Variants of an antibody Fv against a gamma-butyrobetaine hydroxylase-like domain

The target was a bacterial gamma-butyrobetaine hydroxylase-like N-terminal domain-containing protein.

Target sequence: MGLLDKIQPKKPQPKPTALSFDDDGNLLVRWDDGRESKFPPRWLRARCPCAECVEEWSGRRMVDEAQVKVDVKPQGMDEVGRYAMQVRWSDGHDTGIYSWDYLLKIRDEQP

Starting Fv, with the heavy chain (HC) and light chain (LC) each numbered sequentially: VH: QITLKESGPTLVKPTQTLTLTCTVSGFSLTTHGVHWIRQPPGKALEWLGVILRKGELKYNAAFMSRLTITKDNSKNQVVLTMNNMDPVDTATYYCARYDRVKVGFDYWGQGTLVTVSS VL: DIQMTQSPSSLSASVGDRVTITCKASQDIDNKLAWYQQKPGKAPKLLIYDASWQYTGVPDRFSGSGYGTDFTFTISSLQPEDIATYFCQQLSGNSLTFGQGTKLEIK

Folding the sequences together gives this model.
């Protein structure tokens, strides 16, 4: 309703309320804005934000999706502080920390 | 907890060389470069340069003839050296970490005021 | 180098007001623009990155928009603690440049 829009405070940037991996290795994220995201493992691995995957000066990704093994799978996830997760990948890569604001940003990059 | 702290002299005479040390904690100099930025009193910030995580150097062209940035990864220290100081170089000097994925300086030192006068 | 022209240079507003500050880049920088808050005697704090994304822990009243050359920073409802200088910063190409800043005062 229009009156409720005028009264309600503006919501912060959405944050995850649940994170899990499905049987196919997709990262499933439920957001507090009611949306849900499904991040395929190969796609997510290609968007690892770590120092090995992102060129420091230019910001260019050092890995494109075609270079990631088709069968890459997450082998585990740990929350880092209250604002991020670290994913351990089947290709041995474990240096990426995906913050909640980063996950939200790449949510909008999906086709 | 990520911190950066500038240390060095607060008073330098004209023509002398300024040496400032940035000591970092809570992250590795092998994962993030450290930038130097200064702010003359009442004026805009000026980017001086950076030593990137792999050791590559970038300098602001206006200062590059007088600047050297080095680091020691094991000591968590980044050192700025600026030759031939002049009173116009009086400024607060900051070291800061840049997050290339978020495209911004997410952590700054508290800054140190360096006054250049006779 | 890419010049950042920020306006206004200063402004005065009342608590609860909507405040708008702009930056114009001398060339196309896509969305590679950050906004900072700096209180007197303190280091800057990152508020907005990639033109429109709030940094961790930043209150919702701070927002940004823009793409290309024209960028806007907004405080939706000004609070007393928002007294500060605000400035933009770009990274595109060879160097980092900052806007000259906007000094914000409360009436």
């Amino acid at each position: 309703m229009g009156l409720l829009d005028k009264i309600q405070p503006k919501k912060p940037q959405p944050k995850p309320t649940a994170l899990s991996f499905d049987d196919d290795g997709n990262l499933l994220v439920r957001w507090d804005d009611g949306r849900e995201s499904k991040f395929p493992p190969r796609w997510l691995r290609a968007r690892c934000p770590c120092a090995e995957c992102v060129e420091e000066w230019s910001g260019r990704r050092m890995v494109d999706e075609a270079q990631v093994k088709v069968d890459v799978k997450p082998q585990g996830m740990d929350e880092v502080g209250r604002y991020a997760m670290q994913v351990r990948w089947s290709d041995g890569h474990d240096t990426g920390i995906y913050s909640w604001d980063y996950l939200l940003k790449i949510r909008d990059e999906q086709p | 907890q990520i911190t950066l702290k500038e240390s060095g002299p607060t008073l330098v005479k004209p023509t002398q060389t300024l040496t400032l040390t940035c000591t970092v904690s809570g992250f590795s100099l092998t994962t993030h470069g450290v930038h130097w930025i200064r702010q003359p009193p009442g004026k805009a910030l000026e980017w001086l340069g950076v030593i990137l995580r792999k050791g590559e150097l970038k300098y602001n062209a206006a200062f590059m003839s007088r600047l050297t940035i080095t680091k020691d990864n094991s000591k968590n220290q980044v050192v700025l050296t600026m030759n031939n100081m002049d009173p116009v170089d009086t400024a607060t000097y900051y070291c800061a970490r840049y997050d290339r994925v978020k495209v911004g300086f997410d952590y700054w030192g508290q800054g140190t005021l360096v006054t250049v006068s006779s | 180098d890419i010049q950042m022209t920020q306006s206004p240079s200063s402004l005065s507003a009342s608590v609860g007001d909507r405040v708008t500050i702009t930056c114009k880049a001398s060339q196309d920088i896509d969305n590679k623009l950050a906004w900072y808050q700096q209180k007197p005697g303190k280091a800057p704090k990152l508020l907005i990155y990639d033109a429109s994304w709030q940094y961790t822990g930043v209150p919702d009243r701070f927002s940004g928009s823009g793409y290309g050359t024209d960028f806007t920073f907004t405080i939706s409802s000004l609070q007393p603690e928002d007294i500060a200088t605000y400035f933009c910063q770009q990274l595109s190409g060879n160097s980092l440049t900052f806007g000259q800043g906007t000094k914000l005062e409360i009436k």

Every structure and binding outcome described here was predicted by computation, and none was measured.

Step 1. The paired swaps HC G33K/LC N94A sharply decreased predicted affinity relative to the starting design. HC G33, in CDR-H1, had hydrogen bonded through its backbone to target E56, whereas LC N94, in CDR-L3, had only grazed target W57. The variant could not be placed reliably on the target. A lysine may have crowded the close approach of target E56, but this step did not separate the two swaps.

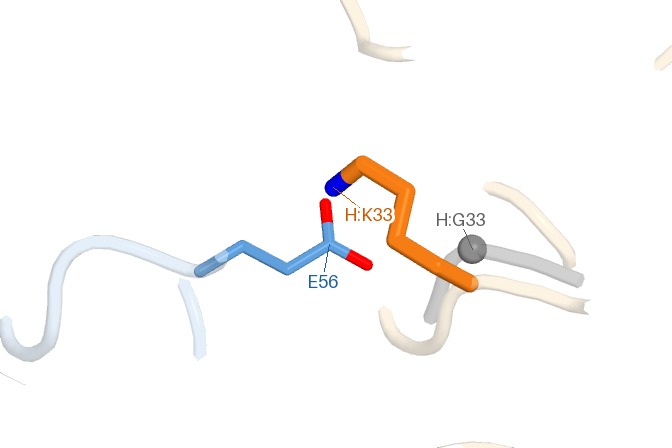
HC G33K near target E56, with the variant laid onto the earlier pose and the old side chain in gray, the new one in orange and the target in blue. These views use one predicted model apiece and draw its polar contacts as dashes; some don't hold up in repeat predictions, and the text doesn't count them.

Step 2. HC G33Y alone gave a much poorer predicted binder. No dependable binding pose emerged, so the backbone hydrogen bond to target E56 could no longer be assigned. Tyrosine and lysine differ in chemistry but both add bulk, suggesting that glycine suited this site by leaving room for the glutamate to reach the main chain.

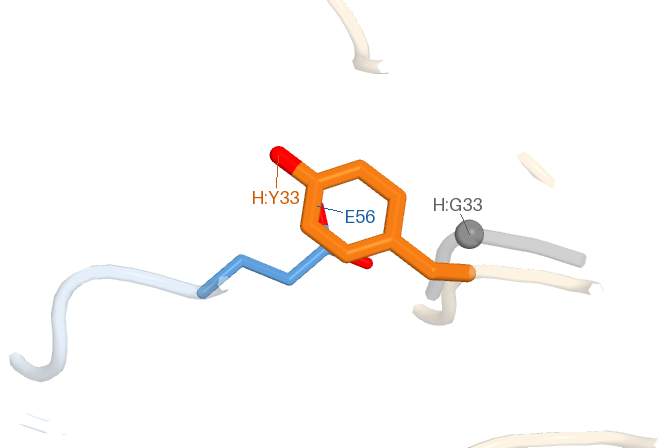
HC G33Y near target E56, with the variant superimposed on the earlier pose.

Step 3. With HC R53E, the Fv was predicted to bind far more weakly. This CDR-H2 arginine had hydrogen bonded to the backbone of target A51, lain against target A51 and E56, and bonded to the latter through its own backbone. The variant's placement was uncertain. Glutamate probably lacked the reach and hydrogen bond donors of arginine, and may also have been repelled by this acidic target loop.

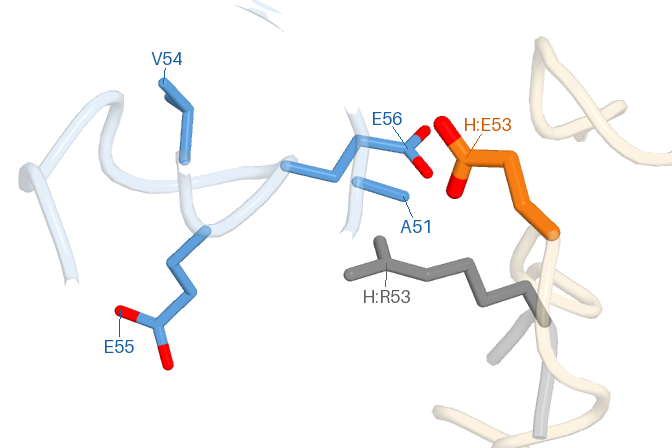
HC R53E with target A51, V54, E55 and E56.

Step 4. HC H32Y left predicted affinity essentially unchanged, and the starting design remained the parent sequence. Histidine and tyrosine at this CDR-H1 position each made only marginal contact with target E56, consistent with a peripheral site that accepted either ring. Elsewhere, LC W53 lost its packing against target Q13 at no evident net cost.

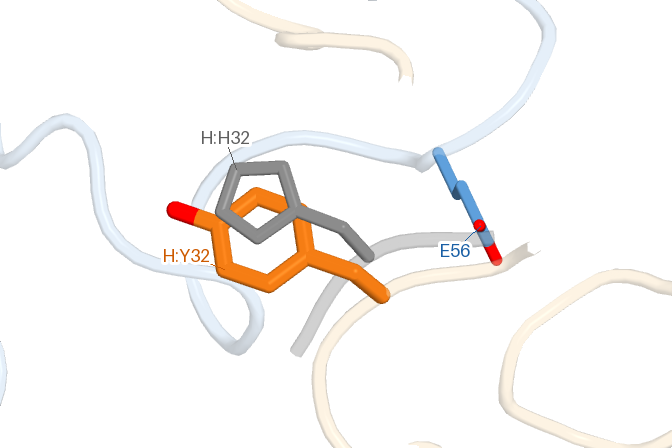
HC H32Y beside target E56.

Step 5. LC Y49W increased predicted affinity, and the variant became the parent sequence. The framework tyrosine had hydrogen bonded to target D101 and rested against it. Tryptophan kept both interactions and also reached target Y102 and K105, although LC W53 again lost its packing against target Q13. The larger indole ring probably helped by covering more of the target helix while still supplying a hydrogen bond donor.

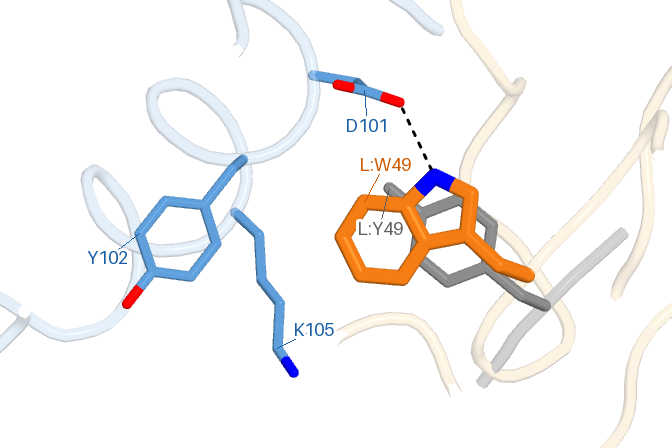
LC Y49W with target D101, Y102 and K105.

Step 6. Predicted affinity was far lower with HC L52S than with the new parent sequence. The CDR-H2 leucine had packed against target E56 and W57, and the serine variant yielded no trustworthy pose. A small polar side chain presumably could not replace the nonpolar surface that leucine offered the target tryptophan.

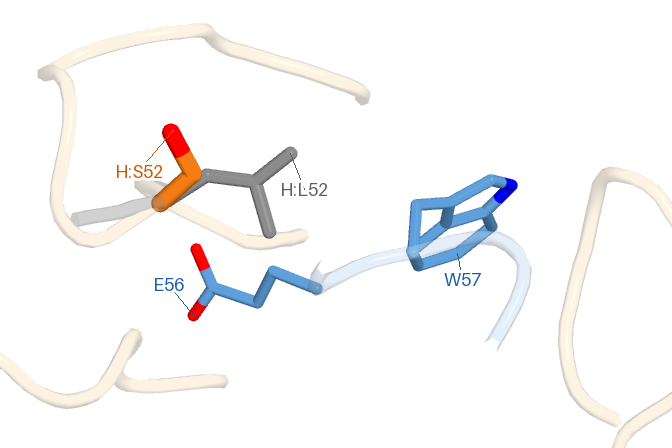
HC L52S near target E56 and W57, with the variant overlaid on the earlier pose.

Step 7. LC G93F was expected to hurt binding. In the parent sequence, this CDR-L3 glycine made a backbone hydrogen bond to target W57, whereas phenylalanine made no persistent contact with the target. The added side chain may have disfavored the loop shape needed for that bond, and its ring supplied no packing in return.

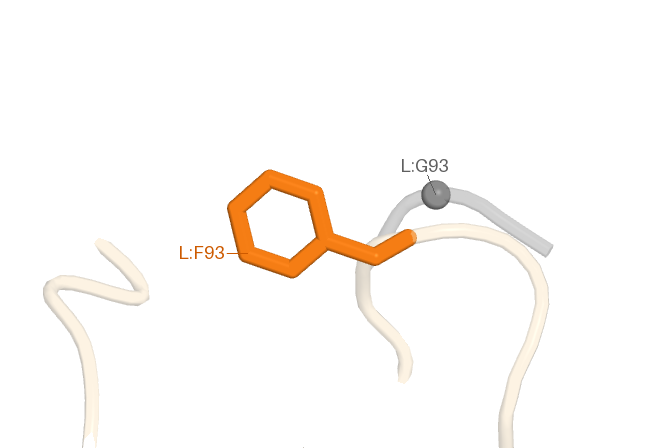
LC G93F, with no target residue near enough to be drawn.

Step 8. HC H35L/K58Y produced a large decrease in predicted affinity. HC H35, in CDR-H1, had only brushed target W57, while HC K58, in CDR-H2, had packed against it. Both replacements packed against that tryptophan, as did HC Y98, but the pose shifted. HC R53 gained a salt bridge to target E56 and lost its hydrogen bond to the target A51 backbone. HC V101 exchanged packing against target P49 for a backbone hydrogen bond to target K105, and HC R100 no longer lay against target A51. The new contacts apparently did not compensate for the disturbed fit, though neither swap could be blamed individually.

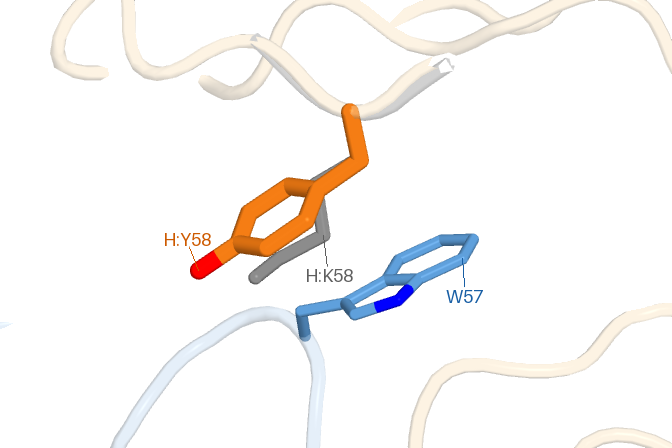
HC K58Y beside target W57, with the old binder laid onto the new pose.

Step 9. The HC R53K variant was predicted to bind much more weakly. Lysine kept the positive charge, both hydrogen bonds and the packing against target E56, but neither it nor HC R100 packed against target A51 any longer. HC R100 instead lay against target W57 and bonded to the backbones of target W57 and S58. Together with step 3, this suggested that charge alone was insufficient and that the broad, flat guanidinium group mattered, although the modest contact changes did not fully explain so large a loss.

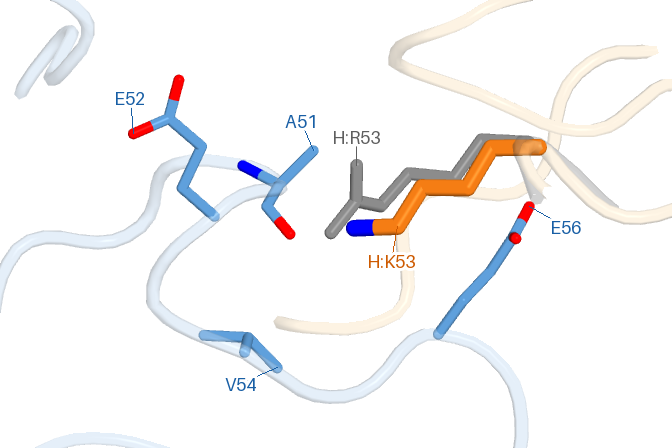
HC R53K with target A51, E52, V54 and E56.

Step 10. HC L52Y made the Fv a far poorer predicted binder. Where leucine had fitted against target E56 and W57, tyrosine left the complex without a well-defined arrangement. Since both the smaller serine and the larger tyrosine fared badly, the site appeared to favor a nonpolar side chain of intermediate size.

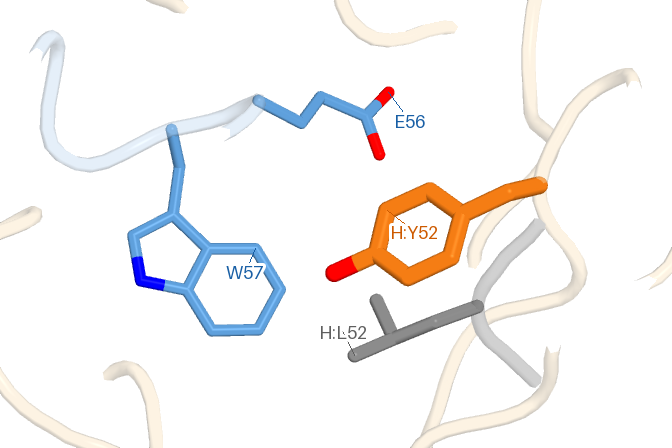
HC L52Y with target E56 and W57.

Step 11. Predicted affinity decreased steeply with HC Y98V. The CDR-H3 tyrosine had made only glancing contact with target E56, and valine made no consistent contact. LC W49 also lost its hydrogen bond to target D101, while LC W53 regained packing against target Q13. The tyrosine's own target contact did not explain the effect; its ring may have supported CDR-H3 or the pairing of the two chains.

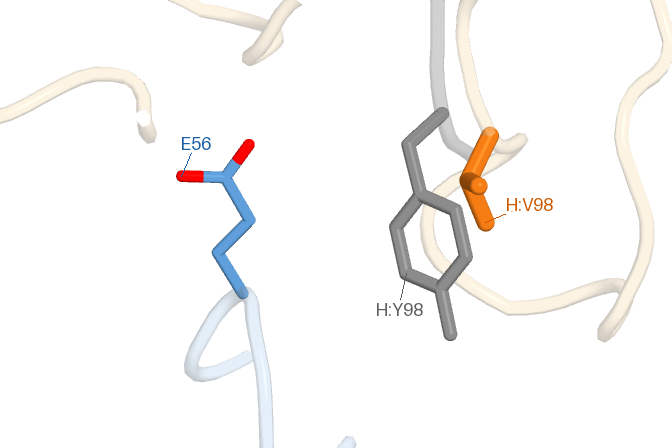
HC Y98V near target E56.

Step 12. HC V103R/LC T56M was predicted to bind more tightly, and both swaps joined LC W49 in the parent sequence. In CDR-L2, methionine retained the threonine's packing against target Y83 and added a hydrogen bond from its backbone to target D101. In CDR-H3, arginine replaced a valine that had no lasting target contact and placed a positive charge near target K105, normally an unfavorable pairing. HC R100 also gained a hydrogen bond to the target V54 backbone. The new bonds may have outweighed any repulsion, but neither swap was tested alone.

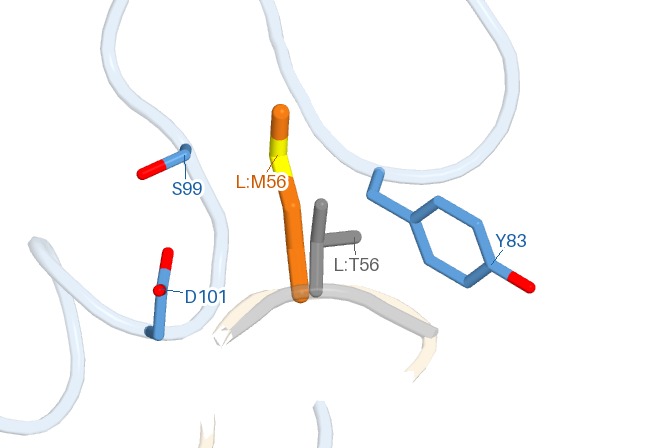
LC T56M with target Y83, S99 and D101.

Step 13. Predicted affinity was higher with LC W53Y, which was carried forward in the parent sequence. Tyrosine at this CDR-L2 position preserved the tryptophan's packing against target L104 and K105 and added a hydrogen bond to target D108. It probably suited this stretch of helix because its ring covered the nonpolar surface while its hydroxyl could reach the neighboring carboxylate.

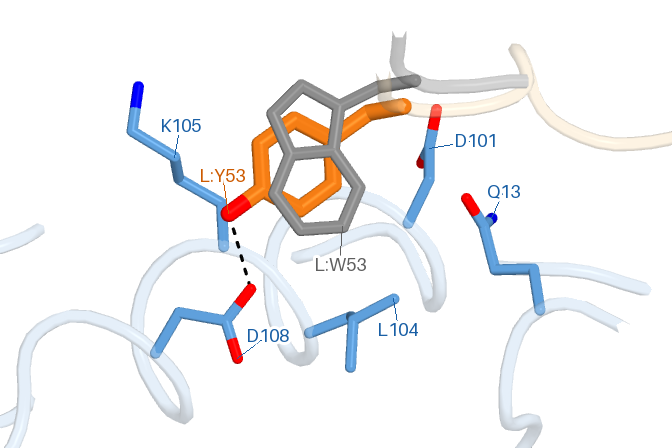
LC W53Y with target Q13, D101, L104, K105 and D108.

Step 14. HC K58M lowered predicted affinity. Both side chains lay against target W57, so the contacts did not account for the difference. The lysine's charge may have been useful near the aromatic ring or the acidic loop that carried it, an inference also compatible with step 8.

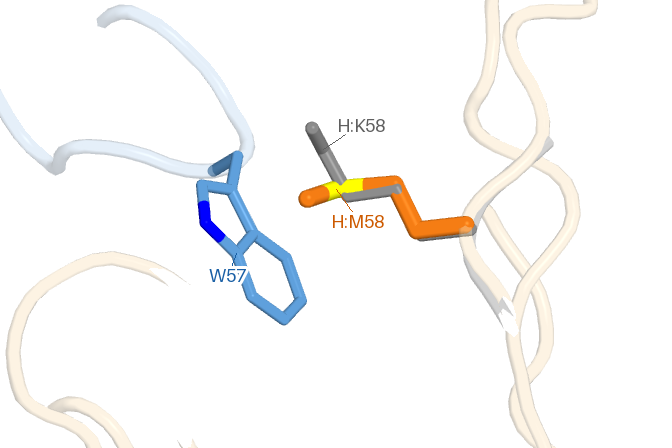
HC K58M beside target W57.

Step 15. The LC N94Y variant was predicted to bind about as tightly as the parent sequence and was not retained. Like asparagine, tyrosine merely skimmed target W57. This CDR-L3 position seemed too peripheral for the larger ring to add useful packing.

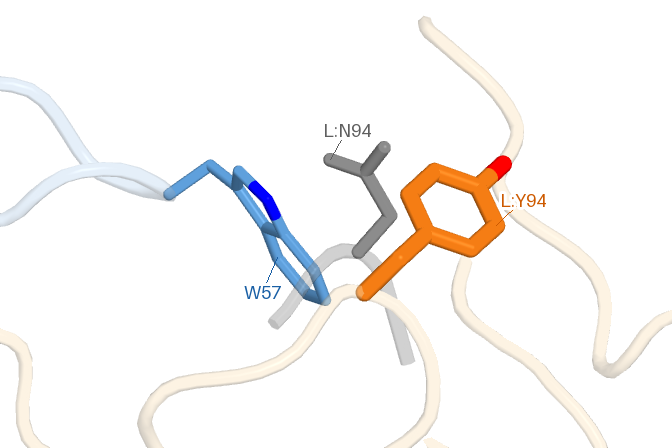
LC N94Y near target W57.

Step 16. LC W49Y, which restored the starting residue, was expected to hurt binding severely. Tyrosine kept the hydrogen bond and packing with target D101 but gave up target Y102 and K105. LC M56 also lost its backbone hydrogen bond to target D101, while HC V101 gained one to target K105. The result agreed with step 5 and suggested that the tryptophan also helped to seat the neighboring CDR-L2.

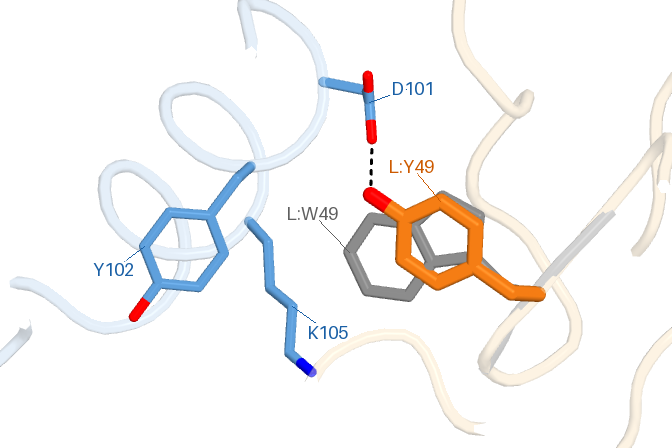
LC W49Y with target D101, Y102 and K105.

Step 17. HC V50Y/LC Y53V was a much poorer predicted binder. HC V50, in CDR-H2, had packed against target W57, and LC Y53 had engaged target L104, K105 and D108. No reliable model of the variant complex was obtained. Tyrosine may have crowded the target tryptophan, and valine could supply neither a ring nor a hydroxyl to the target helix, but their separate effects were unresolved.

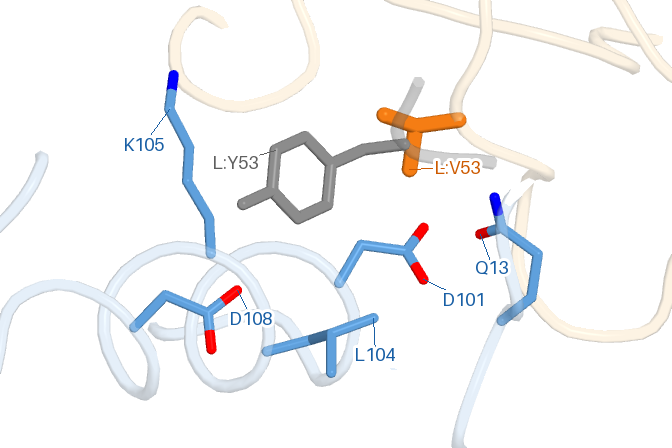
LC Y53V with target Q13, D101, L104, K105 and D108.

Step 18. With LC D50Q/S52F, both in CDR-L2, predicted affinity was much lower. The salt bridge from LC D50 to target K105 gave way to simple packing by glutamine. LC F52 made a backbone hydrogen bond to target Q13, which serine had scarcely contacted. HC R103 left the vicinity of target K105 and bonded to the target S58 backbone, HC R100 lost its bond to target V54, and LC W49 lost its packing against target Y102. Removal of the charge pair was a plausible cause, although the phenylalanine could also have contributed.

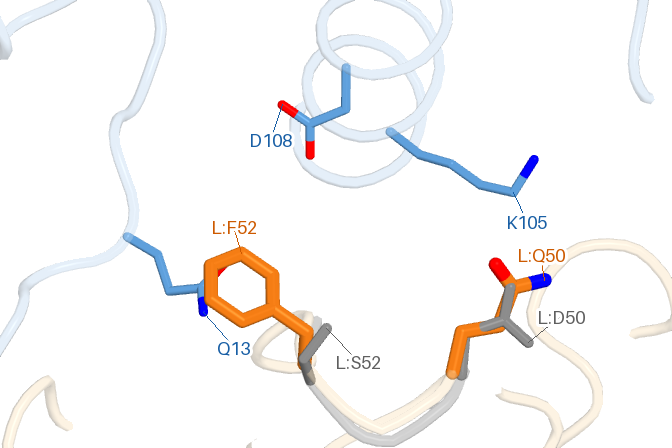
LC D50Q/S52F with target Q13, K105 and D108.

The best design overall was the parent sequence established in step 13. It carried HC V103R and LC Y49W/W53Y/T56M, had a confidently modelled interface, and was predicted to bind far more tightly than the starting design.

Final sequence: VH: QITLKESGPTLVKPTQTLTLTCTVSGFSLTTHGVHWIRQPPGKALEWLGVILRKGELKYNAAFMSRLTITKDNSKNQVVLTMNNMDPVDTATYYCARYDRVKRGFDYWGQGTLVTVSS VL: DIQMTQSPSSLSASVGDRVTITCKASQDIDNKLAWYQQKPGKAPKLLIWDASYQYMGVPDRFSGSGYGTDFTFTISSLQPEDIATYFCQQLSGNSLTFGQGTKLEIK

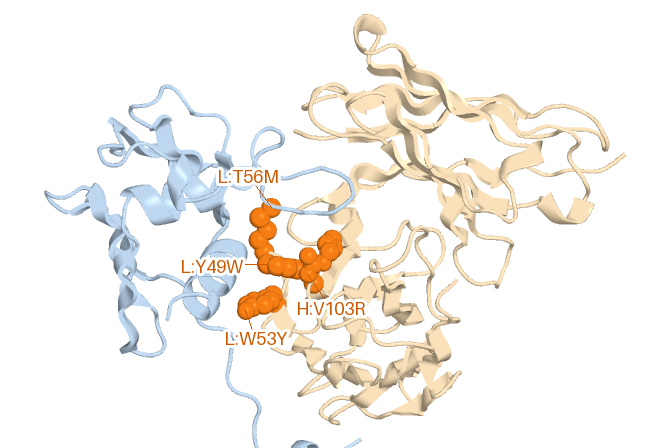
The final complex, with the target in pale blue, the binder in pale orange and the side chains that differ from the start as orange spheres.

At the target loop spanning A51 to W57, the predictions favored keeping the existing heavy chain fit: glycine at HC 33 to admit target E56, a medium-sized aliphatic leucine at HC 52, arginine specifically at HC 53, and lysine at HC 58. HC W47 and V50 completed the packing around target W57, and tyrosine was preferred to valine at HC 98 despite little direct contact.

At the target helix spanning D101 to D108, the predictions favored aromatic residues able both to pack and to hydrogen bond, namely tryptophan at LC 49 and tyrosine at LC 53. These accompanied complementary charges, with LC D50 facing target K105 and HC K102 facing target D101. LC M56 and HC R103 were supported only as a pair. The changes to avoid, on these predictions, were added bulk at HC 33 or LC 93, a much smaller or larger residue at HC 52, replacement of HC R53 even by lysine and, less certainly, crowding of target W57 or loss of the negative charge at LC 50.